# A helical minibinder against a Hyphomonas GFA family protein

The target was a GFA family protein from Hyphomonas sp., possibly a single domain of it.

Target sequence: MLQGGCLCGAVRFAGRGKPTGVTVCHCSICARWSGSPAITVEFEQGITFEGDVTWFRSSEWGERGFCPACGSTLFFRLTEGDYINVGAGFCDKAPAVPIITLEIHVDAQPGYYAFAGGAPRLTGEEFLARLESGKA

Starting binder, 70 residues: FRRLINAVGLMRQSDRKHAVRVFRLLHRMLRQSGGAPEEDRQEVVRMMRGVFRALNEEEREAVIAEMLAQ

Backbone model:
């Protein structure tokens, strides 16, 4: 069971089940929230956490969780539904998925960085079209 | 089924566009979910509710009409 927490230790979490992938989101909302592209991990049965998490409702359907003591930008979750992810760097150990498995919203990626992996690179439109076709 | 639910959740993290297409996708997933756990089916219903609230009136009318036509 993979565990982790914020910088100061006040918030702790545990992933339930195996990590399902490490995704990079290049969109401007993620970049503004964390100061960098979001590199997040999901778990088969979600994430449990303890400690005082503050939630900022960043859209009508999603909110972002952070530690109010140290400011660690930990989580994104849907306001409706059970989906949640966490920044991969907050895990105590590297997830068992050792490379980036997907990059999304690459149409918003600024020119000053790139990742060395061979993961699929999809725009927002391409990702949605892939889901509509039955490919995940 | 579960992989698709997670992928839609991930897509919604950043994309404030395409709400109608996301709703249609979720609706199709629900219609095709005959063998899926009830827990997962209920999650899709909750996600649809959330997306529906983000639609404007014209968009809401369109998706309702599509659901009735099935």
């Amino acid at each position: 069971m993979l565990q982790g927490g914020c910088l100061c230790g006040a918030v702790r979490f545990a992933g339930r089940g195996k990590p399902t992938g490490v995704t990079v989101c290049h969109c401007s909302i993620c970049a503004r929230w964390s100061g960098s592209p979001a590199i997040t991990v999901e778990f088969e049965q979600g994430i449990t956490f303890e400690g005082d998490v503050t939630w900022f409702r960043s859209s009508e359907w999603g909110e972002r969780g952070f530690c109010p003591a140290c400011g660690s930008t930990l989580f994104f979750r849907l306001t409706e539904g059970d989906y949640i992810n966490v920044g991969a760097g907050f895990c105590d150990k590297a997830p068992a998925v050792p490379i980036i498995t997907l990059e999304i919203h690459v149409d918003a990626q600024p020119g000053y960085y790139a990742f060395a992996g061979g993961a699929p690179r999809l725009t927002g439109e391409e990702f949605l079209a892939r889901l509509e076709s039955g490919k995940a | 089924f579960r992989r698709l639910i997670n992928a839609v959740g991930l897509m919604r993290q950043s994309d404030r566009k395409h709400a109608v297409r996301v709703f249609r996708l979720l609706h199709r997933m629900l219609r095709q979910s005959g063998g899926a756990p009830e827990e997962d089916r209920q999650e899709v219903v909750r996600m649809m509710r959330g997306v529906f609230r983000a639609l404007n009136e014209e968009e809401r009318e369109a998706v309702i009409a599509e659901m009735l036509a099935q």

The target's site combined a central region around Cys30, Phe76 and His105, a nonpolar patch at Trp61 and Leu78, an acidic loop bearing Glu80 and Asp82, and a C-terminal helix. All structures and effects on binding are presumably reasonable guesses from a prediction model, and none was measured.

Each step mutated the template, the best design so far, and mutations were carried forward only where stated. Mutated residues always belong to the binder.

## The first helix and its following loop

Step 1, Ala7→Gly/Gly9→Ala/Leu10→Phe in helix 1, left the modelled interface about the same. Gly7 largely gave up target Leu131, Ala9 settled against target Leu78 and Tyr83, and Phe10 kept leucine's partners. Small gains and losses may have cancelled.

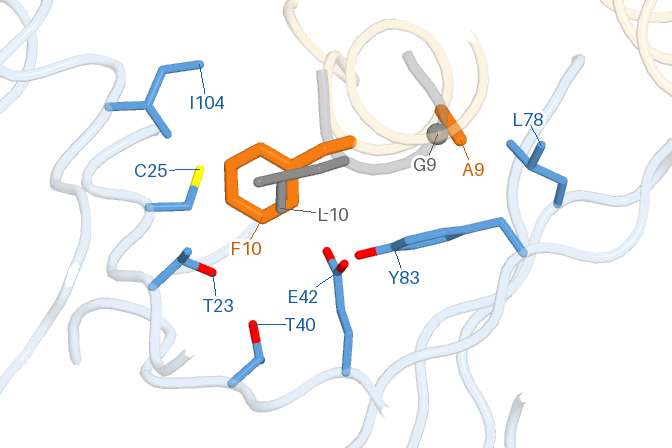
Leu10→Phe and Gly9→Ala, with old side chains gray, new ones orange, and target residues including Thr23, Leu78, Tyr83 and Ile104 blue. Each close-up shows one of several predicted models, with close polar atoms joined by dashes; the text goes by what most predictions agree on, which may be fewer bonds.

With Ser14→Trp/Arg21→Asn/Met47→Tyr in step 2, the modelled interface deteriorated sharply. Ser14 in the loop had hydrogen-bonded to target His105, Arg21 in helix 2 had formed salt bridges with target Glu125 and Glu132, and Met47 in helix 3 had touched target Leu78. The variant could not be placed reliably, leaving the cause open.

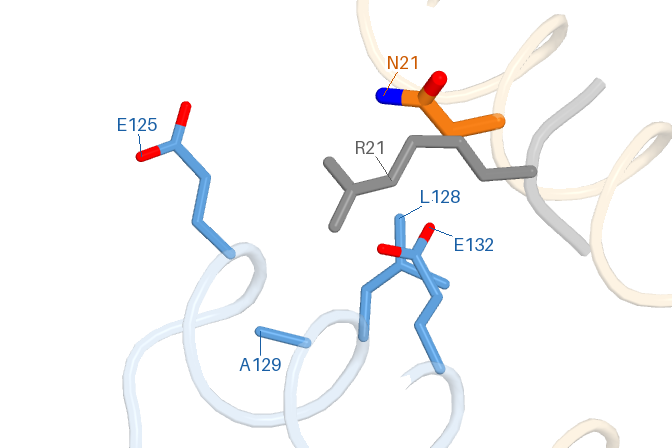
Arg21→Asn beside target Glu125, Leu128 and Glu132.

Step 3 introduced Val8→Ser/Ser14→Asp/Arg28→Gln, and the modelled interface deteriorated. Val8 had only grazed target Leu131, whereas Ser14 and Arg28 had hydrogen-bonded to target His105 and the Glu132 backbone, respectively. No dependable pose emerged, though both Ser14 replacements were consistent with a preference for something small and neutral.

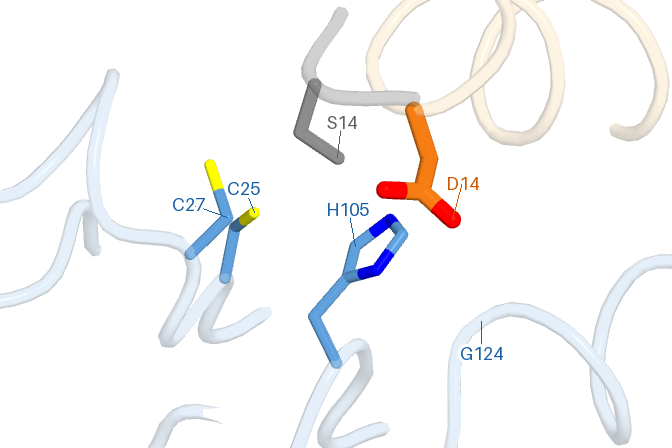
Ser14→Asp, overlaid on the template's pose, near target Cys27 and His105.

After Arg16→Gln/His18→Tyr/Arg46→Lys in step 4, the modelled interface improved. In the binder's loop, Gln16 left target Ile29 for Ser59 and Glu60, hydrogen-bonding to the latter's backbone. Tyr18 spread over target Gly124, Glu125 and Leu128, bonding to the Glu125 backbone instead of its side chain. Lys46 retained the salt bridge to target Asp82. No mutation could be credited alone, and all three entered the template.

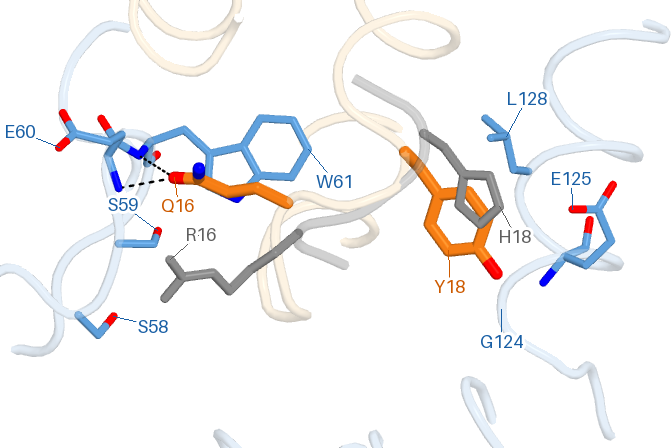
Arg16→Gln and His18→Tyr with target Ser59, Glu60, Trp61, Glu125 and Leu128.

## The target's acidic loop and nonpolar patch

Step 5, Arg21→Gln/Glu43→Gln/Met47→Leu, made the modelled interface deteriorate. Glu43 had hydrogen-bonded to the backbone of target Asp82 despite their like charges. Any relief from neutralizing it was perhaps outweighed by losing Arg21's charge, but the new pose was too uncertain to tell.

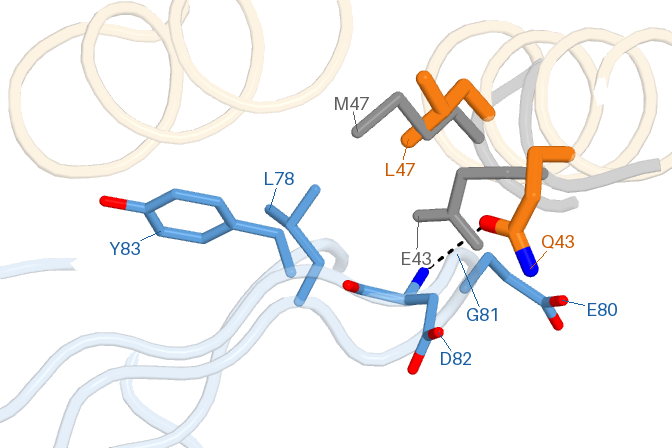
Glu43→Gln and Met47→Leu near target Leu78, Gly81 and Asp82.

Step 6 was Arg12→Met alone, and the modelled interface improved greatly. Near the end of helix 1, methionine kept the packing against target Trp61 and Leu78 and the main-chain hydrogen bond to Trp61, while arginine's additional bond disappeared. An uncharged, flexible side chain probably suited this greasy patch better. Elsewhere, binder Leu4 and Ala7 reached the target's tail at Gly134 and Ala136, and a salt bridge from binder Arg49 to target Glu80 replaced the one made by Lys46. Met12 joined the template.

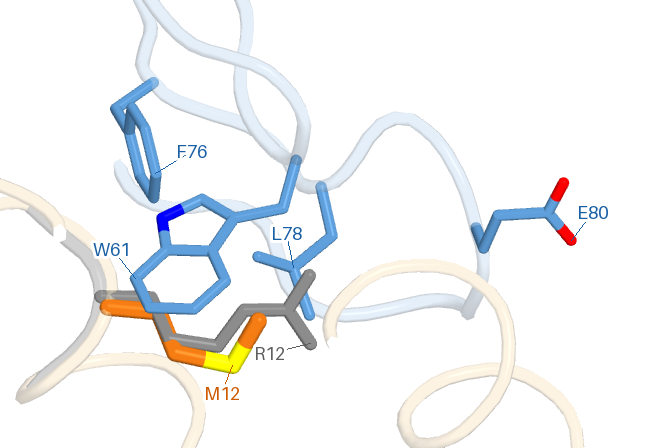
Arg12→Met among target Trp61, Phe76, Leu78 and Glu80.

## The target's terminal helix and central region

The mutations Arg2→Asn/Leu25→Phe/Arg28→His caused the modelled interface to deteriorate in step 7. Asn2 lost a salt bridge to target Asp82, and His28 lost the hydrogen bond to target Glu132's backbone. Phe25 added contact with that glutamate, apparently too little to replace the long arginines.

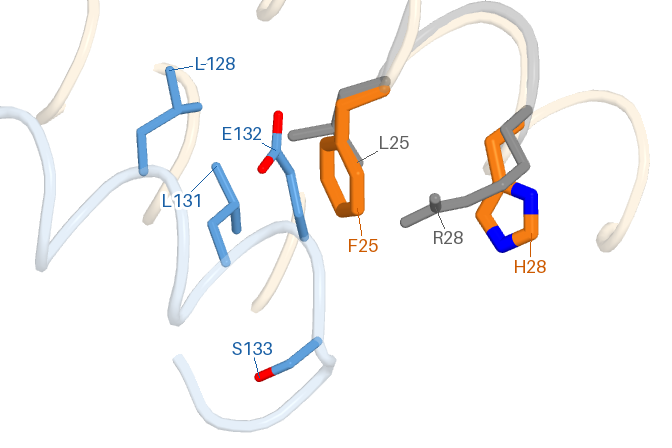
Leu25→Phe and Arg28→His facing target Leu128, Leu131 and Glu132.

In step 8, Met11→Leu/Met12→Val/Gln13→Tyr, the modelled interface deteriorated severely. Leu11 lost target His105 and Leu131, and Val12 lost target Leu78, suggesting that methionine's reach mattered. Tyr13 touched more of the central region but gave up glutamine's hydrogen bond to target Asn85.

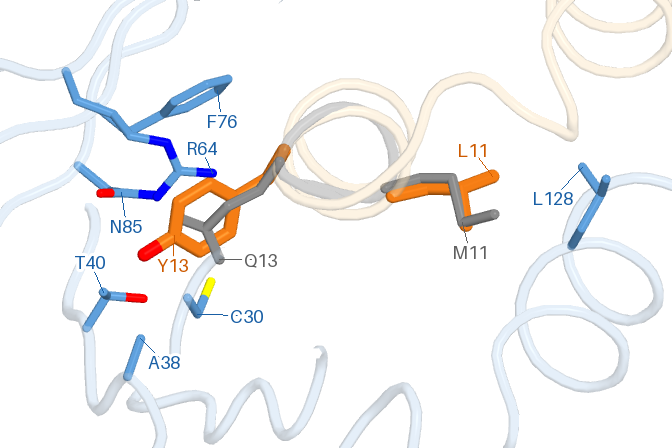
Gln13→Tyr and Met11→Leu with target Cys30, Phe76, Asn85 and Leu128.

Step 9 combined Leu10→Tyr/Gln13→Ile/Arg49→His, and the modelled interface deteriorated. Tyr10 gained hydrogen bonds to target Thr23 and the Val24 backbone. However, nonpolar Ile13 could not bond to target Asn85, and His49 held target Glu80 without a salt bridge. These losses plausibly outweighed the gains.

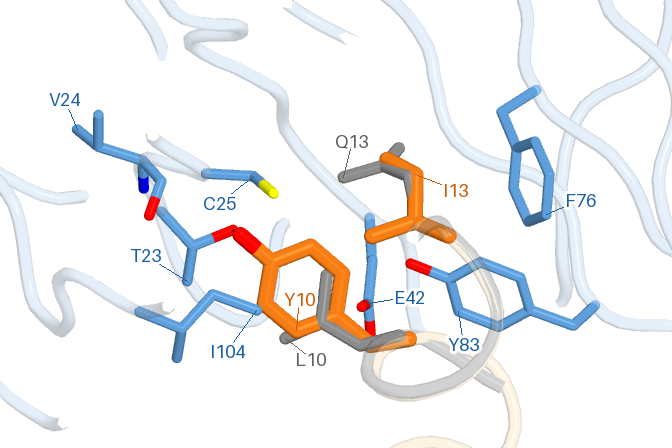
Leu10→Tyr and Gln13→Ile near target Thr23, Val24, Phe76 and Tyr83.

Asn6→Ile/Gln13→Tyr/Arg21→Ile, in step 10, brought a large deterioration of the modelled interface. Ile6 lay against target Glu42 and Glu44, unpromising partners for a hydrocarbon. Tyr13 again lacked the bond to target Asn85, while Ile21 kept target Leu128 but forfeited the salt bridges. Packing seemed a poor substitute for polar pairing.

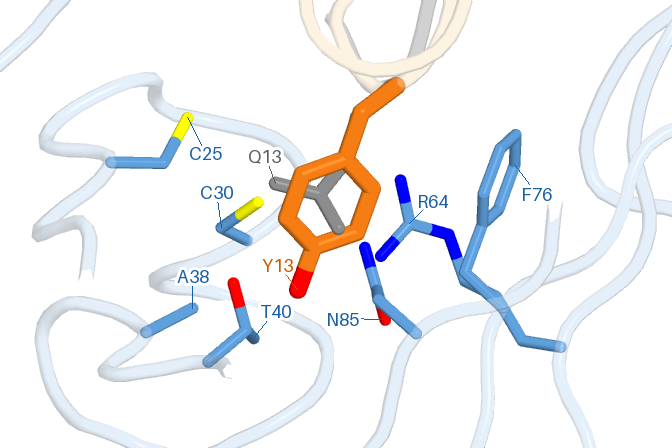
Gln13→Tyr surrounded by target Cys30, Arg64, Phe76 and Asn85.

## The rim around target Trp61

Step 11, the reversion Gln16→Arg, left the modelled interface essentially unchanged. Arginine still touched target Trp61 but lost Ser59 and Glu60. Those contacts seemed dispensable in this template, hinting that step 4 owed more to its other mutations. Gln16 stayed.

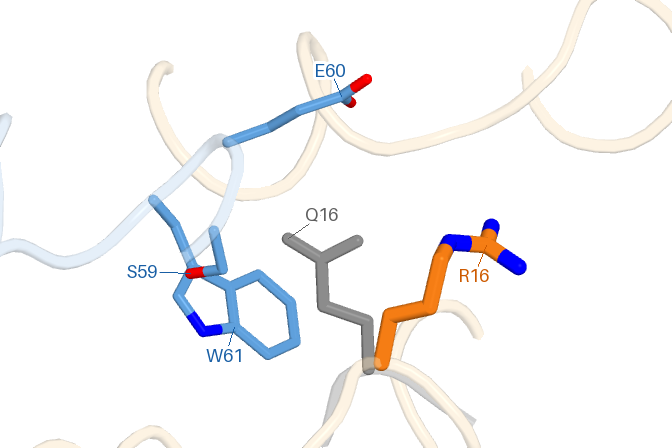
Gln16→Arg beside target Ser59, Glu60 and Trp61.

Under Ala7→Phe/Gln16→Arg/Glu43→Phe in step 12, the modelled interface deteriorated greatly. Phe7 added target Leu102 and Phe127, and Phe43 added target Tyr83 but lost the bond to Asp82's backbone. Binder Leu10 also lost target Ile104, and binder Ser14 its hydrogen bond. Since Arg16 alone had been tolerated, one or both bulky rings may have disturbed the fit.

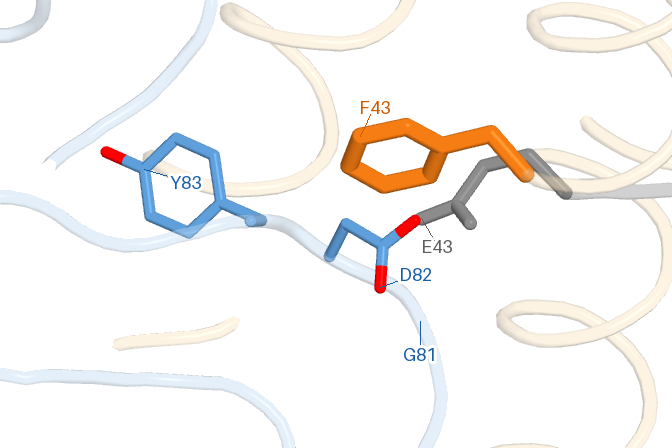
Glu43→Phe against target Gly81, Asp82 and Tyr83.

Step 13 placed Ala19→Phe in helix 2, and the modelled interface deteriorated. Either residue touched target Trp61, but with phenylalanine, binder Gln16 lost target Ser59 and its hydrogen bond, and binder Leu4 lost target Gly134. Given step 11, crowding seemed a likelier cause than the Gln16 losses themselves.

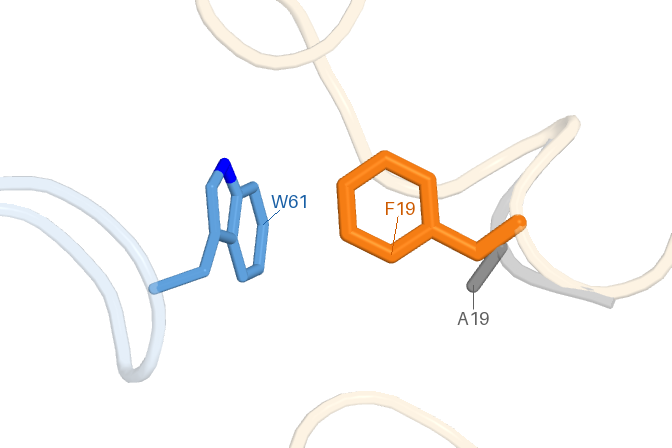
Ala19→Phe next to target Trp61.

## The target's terminal helix and tail

Following Ala7→Val/Arg21→Lys/Lys46→Arg in step 14, the modelled interface deteriorated steeply. Lys21 paired with target Glu125 but not Glu132, and Val7 exchanged target Ala136 for Phe127, although Arg46 regained the salt bridge to target Asp82. At position 21, arginine's broad charged group may span the glutamates as lysine cannot.

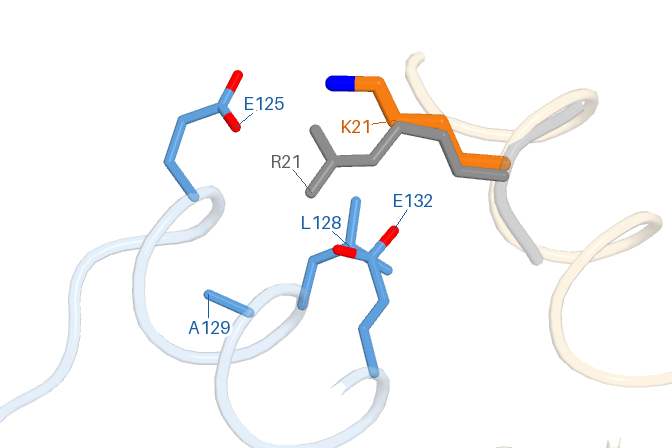
Arg21→Lys with target Glu125, Leu128 and Glu132.

Step 15 was Leu4→Met/Leu25→Met/Arg49→Met, with which the modelled interface deteriorated. Met4 and Met25 touched more of the target's tail and terminal helix, but Met49 had no stable partner. Losing its salt bridge to target Glu80 was a plausible cost.

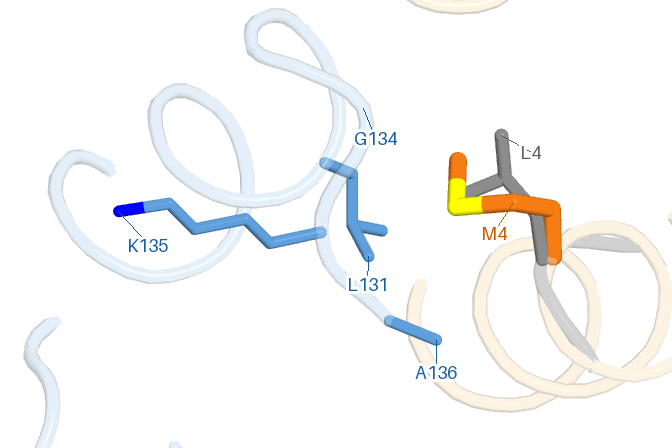
Leu4→Met along target Leu131, Gly134, Lys135 and Ala136.

With Leu25→Pro in step 16, the modelled interface deteriorated drastically. Proline still touched target Leu131 and added Glu132, but binder Leu4 and Ala7 both slipped off that leucine. Lacking a backbone amide hydrogen, proline probably distorted helix 2 and shifted its neighbour.

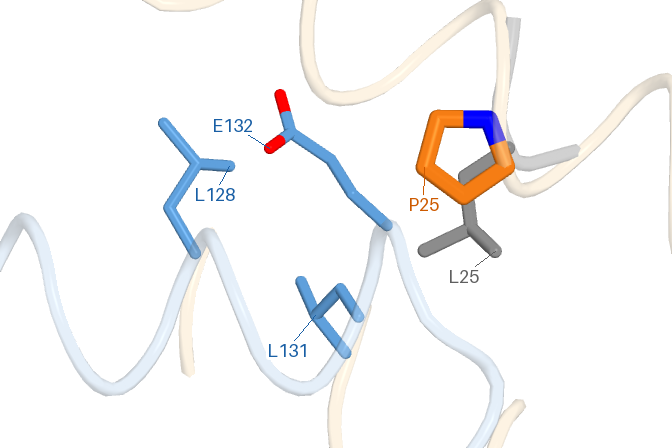
Leu25→Pro opposite target Leu128, Leu131 and Glu132.

## The whole interface

The best design came from step 6 and carried Arg12→Met/Arg16→Gln/His18→Tyr/Arg46→Lys. Its modelled interface was confidently predicted and greatly improved over the start.

Final binder: FRRLINAVGLMMQSDQKYAVRVFRLLHRMLRQSGGAPEEDRQEVVKMMRGVFRALNEEEREAVIAEMLAQ

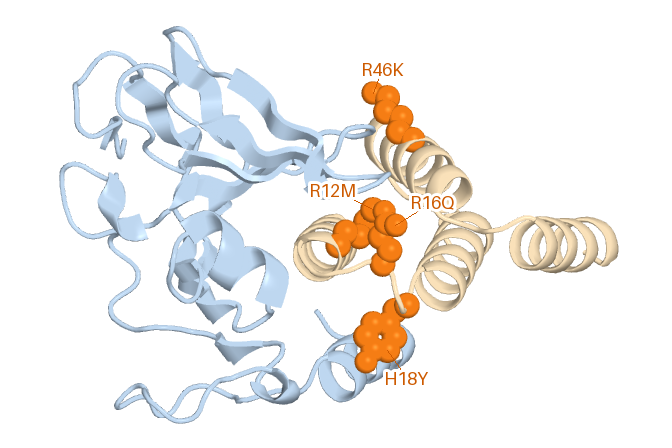
The final complex, with the target pale blue, the binder pale orange and side chains differing from the start as orange spheres.

The predictions most clearly favored a long, nonpolar side chain at binder position 12, against target Trp61 and Leu78. Single mutations also favored small alanine over phenylalanine at 19 and leucine over proline at 25, while 16 accepted glutamine or arginine.

Combined mutations gave less certain support to methionine at 11 against the target's terminal helix, glutamine at 13 for target Asn85, serine at 14 for target His105, and tyrosine at 18 over target Leu128. They also pointed to arginine at 21, between target Glu125 and Glu132, and at 2, 28 and 49 along the site's acidic edges. Overall, the predictions disfavored shortening the central methionines, putting proline within helix 2, and trading polar partners for extra bulk.